The starting design is an antibody Fv set against the FAS1 domain of Arabidopsis thaliana fasciclin-like arabinogalactan protein 4. All structures and binding outcomes here are computed, not measured.

Target: INVTAVLSSFPNLSSFSNLLVSSGIAAELSGRNSLTLLAVPNSQFSSASLDLTRRLPPSALADLLRFHVLLQFLSDSDLRRIPPSGSAVTTLYEASGRTFFGSGSVNVTRDPASGSVTIGSPATKNVTVLKLLETKPPNITVLTVDSLI

Starting design: VH: DVQLQESGPSLVKPSQTLSLTCSVTGDSIDYEGWSWIRKFPGNRLEYMGYVSSDDSTRYNPSLKSRISITRDTSKNQYYLDLNSVTTEDTATYYCANHPLSYWGQGTLVTVSA VL: DIVLTQSPATLSVTPGNSVSLSCRASQSVSNNLHWYQQKSHESPRLLIKYASTLESGIPSRFSGSGSGTDFTLSINSVETEDFGMYFCQQGLKFPATFGGGTKLEIK

Modelled complex:
Amino acid sequence: INVTAVLSSFPNLSSFSNLLVSSGIAAELSGRNSLTLLAVPNSQFSSASLDLTRRLPPSALADLLRFHVLLQFLSDSDLRRIPPSGSAVTTLYEASGRTFFGSGSVNVTRDPASGSVTIGSPATKNVTVLKLLETKPPNITVLTVDSLI
Amino acid sequence: DVQLQESGPSLVKPSQTLSLTCSVTGDSIDYEGWSWIRKFPGNRLEYMGYVSSDDSTRYNPSLKSRISITRDTSKNQYYLDLNSVTTEDTATYYCANHPLSYWGQGTLVTVSA
Amino acid sequence: DIVLTQSPATLSVTPGNSVSLSCRASQSVSNNLHWYQQKSHESPRLLIKYASTLESGIPSRFSGSGSGTDFTLSINSVETEDFGMYFCQQGLKFPATFGGGTKLEIK
Repeated sequence: INVTAVLSSFPNLSSFSNLLVSSGIAAELSGRNSLTLLAVPNSQFSSASLDLTRRLPPSALADLLRFHVLLQFLSDSDLRRIPPSGSAVTTLYEASGRTFFGSGSVNVTRDPASGSVTIGSPATKNVTVLKLLETKPPNITVLTVDSLI
Repeated sequence: DVQLQESGPSLVKPSQTLSLTCSVTGDSIDYEGWSWIRKFPGNRLEYMGYVSSDDSTRYNPSLKSRISITRDTSKNQYYLDLNSVTTEDTATYYCANHPLSYWGQGTLVTVSA
Repeated sequence: DIVLTQSPATLSVTPGNSVSLSCRASQSVSNNLHWYQQKSHESPRLLIKYASTLESGIPSRFSGSGSGTDFTLSINSVETEDFGMYFCQQGLKFPATFGGGTKLEIK
């Protein structure tokens, strides 16, 4: 999957797309057939978040971005079918073997009353899904989120 | 999609090194972690260790200095070397991805004089 | 190492009936407990991850519950293809460890 090409259709994701390229994660994803990206829109990058991305060592930035790659295609209907207890999803960070099991997965939860979807883990804070962007199945879903994980 | 296949000798003599290859098709090994697991007679499973995408390794302390896991990304293969084997190392050996969601078919290795 | 104890060792069931398999950990593994099926001459197949999340492609008659030290795999209306070995596995503390297995066989 060429994630740079997919994200080029969404100018409001340019900062996130540039981070994927500069970290080497965009190249890492080229061999994958199916995934979900948790993309932070330009308007959701706080000054603290931007400062963080500039100060992180290259390997730490890459690992942060690996948390934003879910190794499962999640359609709109998949998100609606999430049970109240949530659904565990493997991230690129967990699959890389750079940490032992469990610390690299995320739980995707949906509030039955509001339909709001949140994503997080014990190791990270929760983020809220803002939008599912229309992309071409079967290869990729792009979910915009309200902050870096 | 992704398939893993173990290969190597089915019979190894005591004190020799057991060497196995896992061949991966349908995906690149470059960016994932890869594990070895073995199943002894009597259905006891033992996690042996893994190699990460940056070539760092972690090994079960029970195997300590006898084990080495390496990879060759140009061949899309990763390897198990187990030194100084005894009859207690007789088992079916499996390769698997790091979070253990895909497993190979397994290869039986017998250690016998 | 965290010891996982599975019970019963063997479970005989008539197809169509429901069963529950137990896995107990020697210390808390939180939700980091996973279930596998292994049929004769086949590789292990992941059924349930993180105690209760059904793996993609696994029939909905399989479900998992529990946290901490006590975990259960349930099979609603067992089908003939479900007979075989079932293993639990913890991943909270290295090294990962497996239970001794439960054999599910036809009554």

Numbering is sequential along each chain. Binder residues carry VH or VL; all others are the target's.

VH Gly33 and VH Ser53 hydrogen-bond, backbone to backbone, with the Ala95–Ser96 helical turn. VH Glu32 and VH Asp54 form salt bridges with Arg32 and Arg98. Both chains gather around the loop bearing Phe100 and Phe101, while VL Tyr50 lies against Ala88 and Ser105.

Q: Is predicted binding preserved in the VH D27F, VL K49R/F94W variant?

A: Preserved and improved, so this becomes the running best. In CDR-H1, VH Phe27 rests on Gly31 and Arg32, where aspartate had no stable contact. Framework VL Arg49 reaches further than lysine, hydrogen-bonding to Thr90. These additions may outweigh the lost Arg98 salt bridge and the Phe100 contact that VL Trp94 fails to keep.

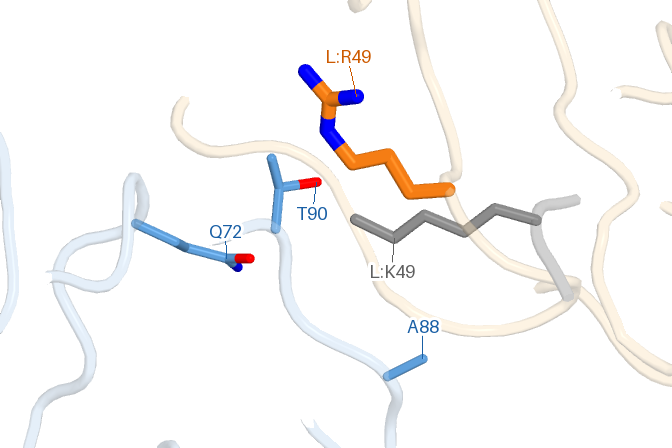
VL K49R beside Gln72, Ala88 and Thr90, with the old side chain gray, the new one orange and the target blue. Here and below, any dashes link polar atoms that lie close in one sampled model; only those that persist from model to model count as bonds in the text.

Q: Could you tell me whether VH S52D, VL L92Y improves the modelled affinity?

A: No, it drops sharply. VH Ser52 sat against Gly97 and Arg98, and VL Leu92 grazed Phe100. The variant cannot be placed reliably, so contacts offer no explanation.

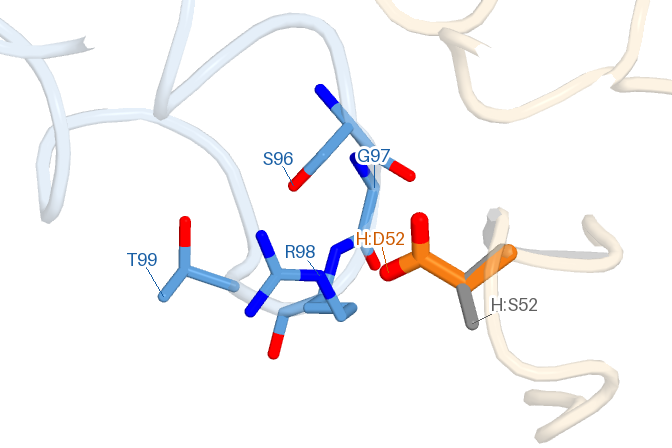
VH S52D laid onto the earlier pose, near Ser96, Gly97, Arg98 and Thr99.

Q: True or false: VH Y31H/S52P would cost some predicted binding.

A: False; it gains binding and becomes the running best. VH His31 still meets Glu28, and VH Pro52 still meets Gly97 and Arg98. Proline may stiffen CDR-H2, whose VH Tyr50 now joins VH His98 against Phe100, but neither swap is tested alone.

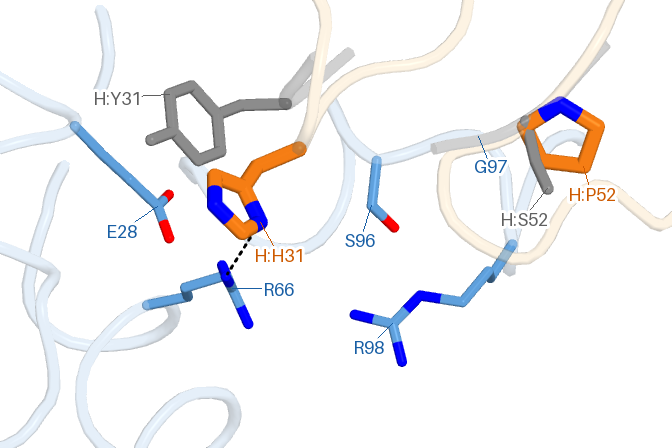
VH S52P/Y31H with Glu28, Arg66, Ser96, Gly97 and Arg98.

Q: Does predicted binding hold up with VH F27D, VL R49L?

A: No, it is reduced. VH Asp27 keeps Gly31 but lets go of Arg32, suggesting that a broad ring suits this spot better than an opposite charge. VL Leu49 also cannot hydrogen-bond to Thr90, so either swap could be responsible.

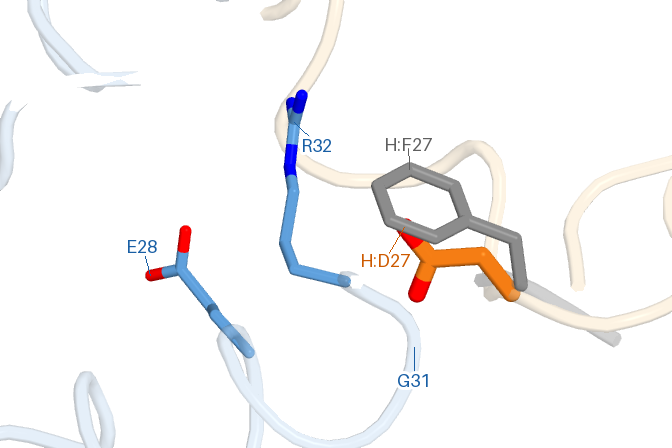
VH F27D with Glu28, Gly31 and Arg32.

Q: Does VH S53V, VL Y50V/T53V improve the computed affinity?

A: No, it falls steeply, and the pose shifts. In CDR-L2, tyrosine spanned Ala88, Glu94, Gly102 and Ser105, whereas VL Val50 only skims Ala88 and Gly102. Lacking hydroxyls, VH Val53 and VL Val53 give up hydrogen bonds to Arg98 and the Ala88 backbone, respectively.

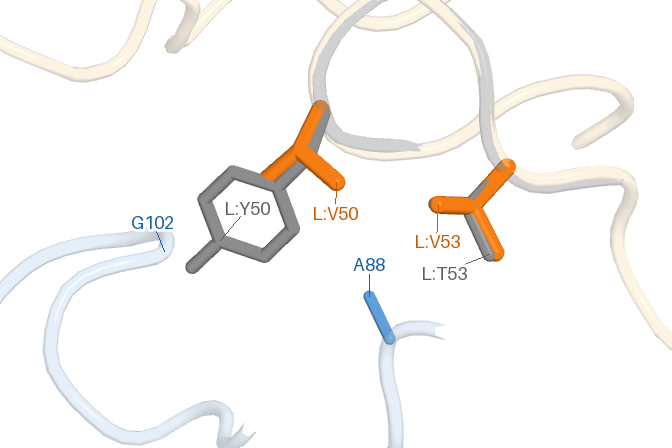
VL Y50V/T53V near Ala88 and Gly102, with the old binder laid onto the new pose.

Q: True or false: VH F27D/P52S/S53N would give up some predicted binding.

A: True, some is lost. VH Asp27 again misses Arg32. VH Ser52 and VH Asn53 reproduce their predecessors' contacts, yet VH Tyr50 and VH His98 leave Phe100, perhaps because CDR-H2 loosens without proline.

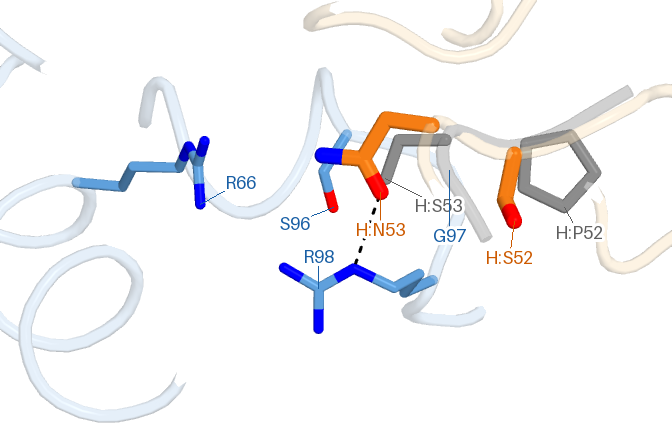
VH S53N/P52S with Arg66, Ser96, Gly97 and Arg98.

Q: Is modelled binding preserved with VH G26I/D54E, VL R49G?

A: No, it declines. VH Ile26 gains packing on Gly31, but the longer VH Glu54 only brushes Arg98, which aspartate leaned on. VL Gly49 has no side chain to offer Thr90, and neighboring VL Tyr50 loses its packing against Glu94.

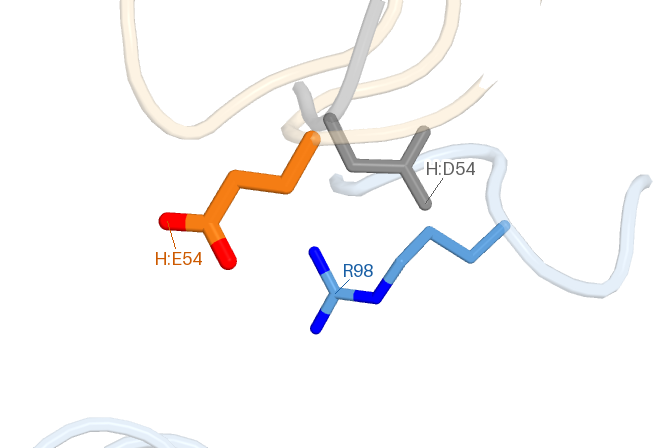
VH D54E beside Arg98.

Q: Would VL Y50N/W94M/A96F raise the predicted affinity?

A: No, it drops. VL Asn50 hydrogen-bonds to Ala88 and Thr90 but covers less than tyrosine did. In CDR-L3, VL Trp94 has by now settled against Phe100, and methionine forfeits that contact. VL Phe96 finds Phe101, but two VH contacts with Phe100 vanish, which may matter more.

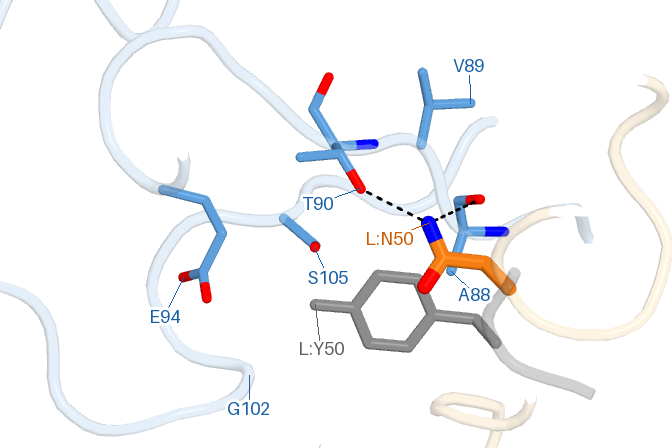
VL Y50N with Ala88, Val89, Thr90, Glu94, Gly102 and Ser105.

Q: True or false: VH F27I/G33S/Y50H would weaken computed binding.

A: True, it weakens. VH Ile27 only grazes Arg32, and VH His50 keeps Phe100 but loses Gly97. VH Ser33 retains just one of glycine's two backbone partners, Ala95, possibly because a side chain hinders the close approach.

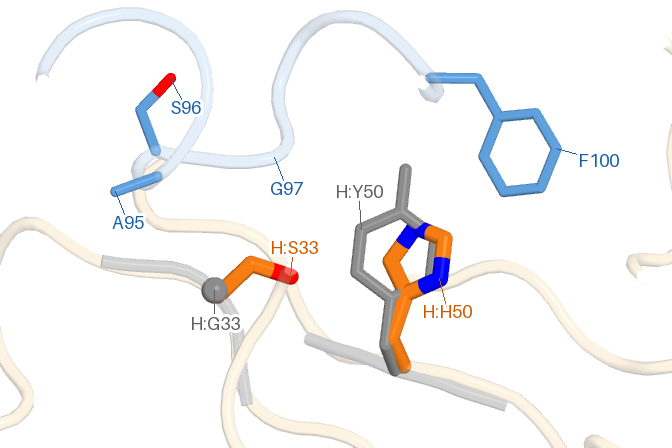
VH G33S/Y50H with Ala95, Ser96, Gly97 and Phe100.

Q: Is predicted binding preserved in the VH P52A/D54E, VL N32K variant?

A: Yes, essentially, and the running best stands. VH Glu54 forms a salt bridge with Arg98, and VL Lys32 hydrogen-bonds to Gly102 and Ser105. These gains may be offset as VH Ala52 leaves Arg98 and two VH contacts with Phe100 disappear.

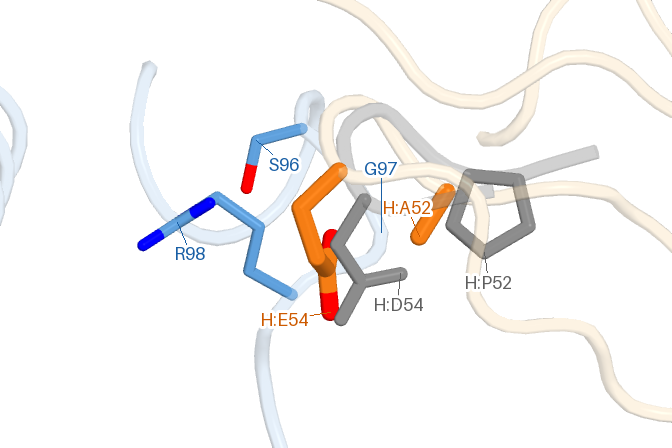
VH P52A/D54E with Ser96, Gly97 and Arg98.

Q: Can you tell me whether VH Y50V, VL R49L/E55Q improves the modelled affinity?

A: Yes, it improves, giving a new running best. VH Val50 drops Gly97 but keeps Phe100, VL Leu49 trades the Thr90 hydrogen bond for light contacts, and VL Gln55 brushes Gln72. Meanwhile, VH His98 replaces VL Tyr50 as the hydrogen-bond partner of Glu94. The contacts do not clearly explain the gain, but they show that arginine is dispensable at VL 49.

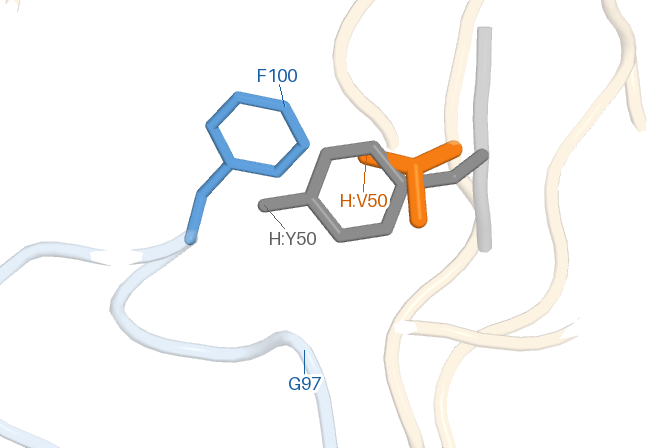
VH Y50V with Gly97 and Phe100.

Q: True or false: VH F27L, VL H34N would cost some predicted binding.

A: True, binding is lost in part. VH Leu27 touches Gly31 but not Arg32, and VL Asn34 scarcely reaches Phe101, which histidine pressed against. Both swaps remove a flat ring, probably reducing the surface covered.

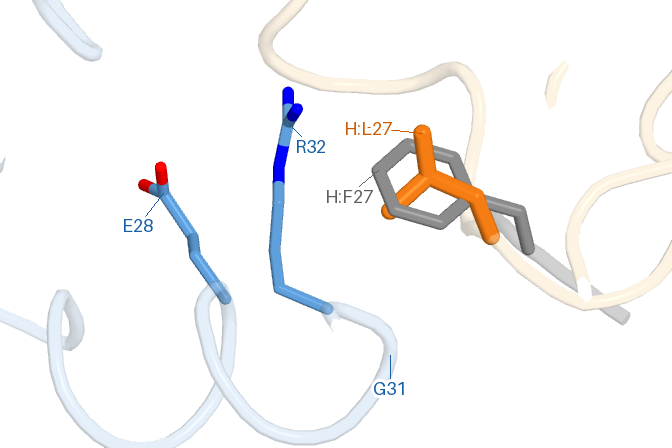
VH F27L with Glu28, Gly31 and Arg32.

Q: Does computed binding hold up with VH S53Y, VL G91S?

A: No, it is greatly reduced. VH Tyr53 keeps Ser96 and adds Arg98, while VL Ser91, like glycine, skims both phenylalanines. However, VH His98 loses its Glu94 hydrogen bond and, along with VH Pro99, leaves Phe101. Added bulk at either site may unseat CDR-H3.

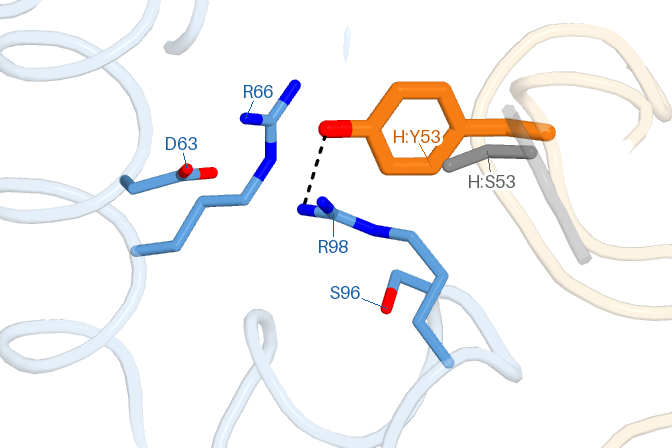
VH S53Y with Asp63, Arg66, Ser96 and Arg98.

Q: Does VH E32D/H98I, VL L49R improve the predicted affinity?

A: No, it is steady, and the swaps are not kept. VH Asp32 preserves the Arg32 salt bridge but sits near the like-charged Glu28. VH Ile98 rests on Ala95 and Gly97, surrendering Glu94 and both phenylalanines. VL Arg49 may compensate by bonding to Thr90 and pairing with Glu94.

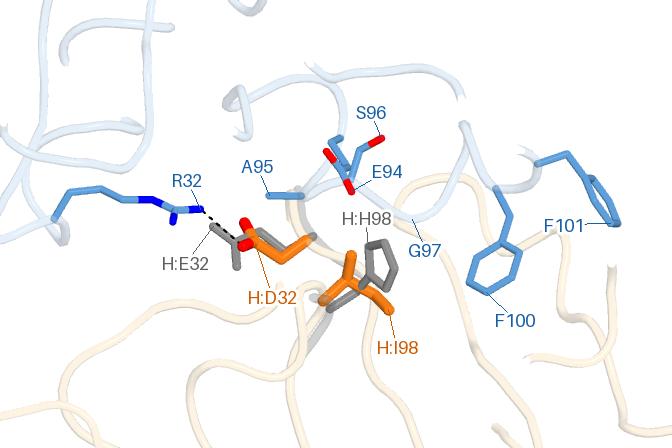
VH H98I/E32D with Arg32, Glu94, Ala95, Ser96, Gly97, Phe100 and Phe101.

Q: True or false: VH H31Y/E32H/P52A would sacrifice some modelled binding.

A: False; it is about the same, and the running best stays. VH Tyr31 and VH Ala52 keep the existing contacts, while VH His32 loses the Arg32 salt bridge. New contacts, VH Arg58 with Phe100 and VL Gln89 with Phe101, may balance that.

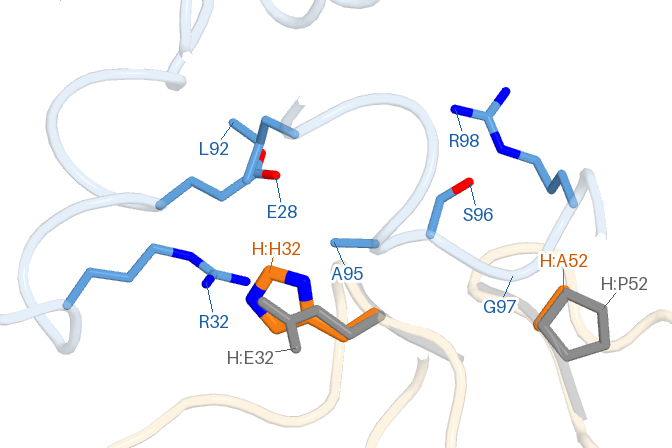
VH E32H/P52A with Glu28, Arg32, Leu92, Ala95, Ser96, Gly97 and Arg98.

Q: Is predicted binding preserved in the VH G33A/S53N/H98G variant?

A: No, it is far weaker. VH Gly98 loses everything histidine touched, likely leaving a gap mid-interface. VH Ala33, like serine earlier, loses the Ser96 backbone bond. VH Asn53 adds a hydrogen bond to Arg98, apparently too little to compensate.

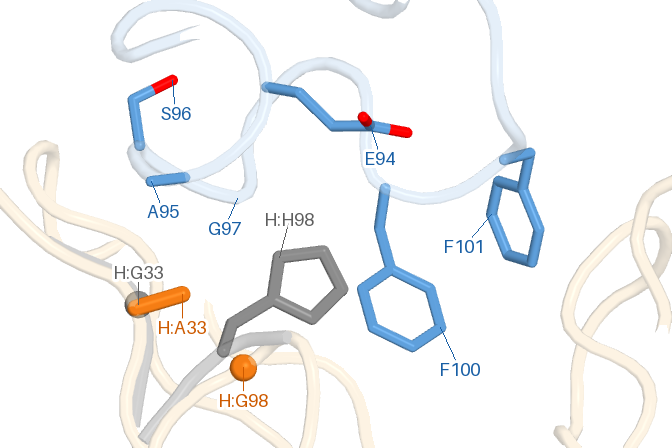
VH H98G/G33A with Glu94, Ala95, Ser96, Gly97, Phe100 and Phe101.

The overall best comes from round 11 and carries VH D27F/Y31H/Y50V/S52P and VL K49L/E55Q/F94W. It is predicted to bind far better than the start, with a confidently modelled interface.

Final design: VH: DVQLQESGPSLVKPSQTLSLTCSVTGFSIDHEGWSWIRKFPGNRLEYMGVVPSDDSTRYNPSLKSRISITRDTSKNQYYLDLNSVTTEDTATYYCANHPLSYWGQGTLVTVSA VL: DIVLTQSPATLSVTPGNSVSLSCRASQSVSNNLHWYQQKSHESPRLLILYASTLQSGIPSRFSGSGSGTDFTLSINSVETEDFGMYFCQQGLKWPATFGGGTKLEIK

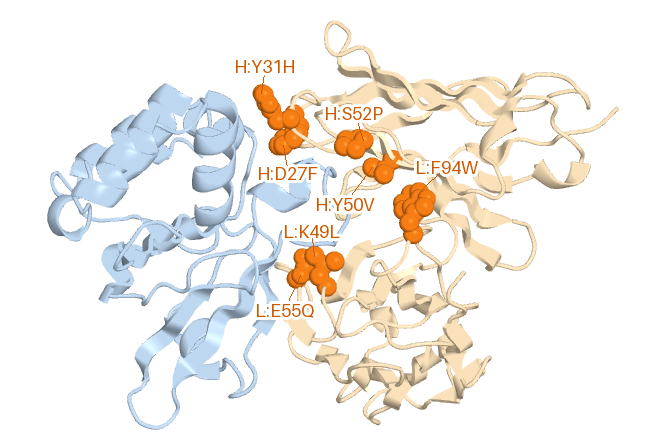
The final complex, with the target pale blue, the binder pale orange and side chains that differ from the start as orange spheres.

The predictions favor surrounding Phe100 and Phe101 with rings and nonpolar side chains: VH Tyr47, VH Val50, VH His98, VH Pro99, VL His34 and VL Trp94. They also favor glycine at VH 33 and serine at VH 53 for backbone bonds to Ala95 and Ser96, phenylalanine at VH 27 over Gly31 and Arg32, and tyrosine at VL 50 across Ala88 and Ser105. VH 52 suits a compact, uncharged residue, while individual salt bridges appear negotiable.

Because the swaps come in groups, the cautions are inferences: avoid a side chain at VH 33, anything larger than serine at VH 53, aspartate at VH 52, glycine at VH 98, and shrinking the rings at VH 27 or VL 50.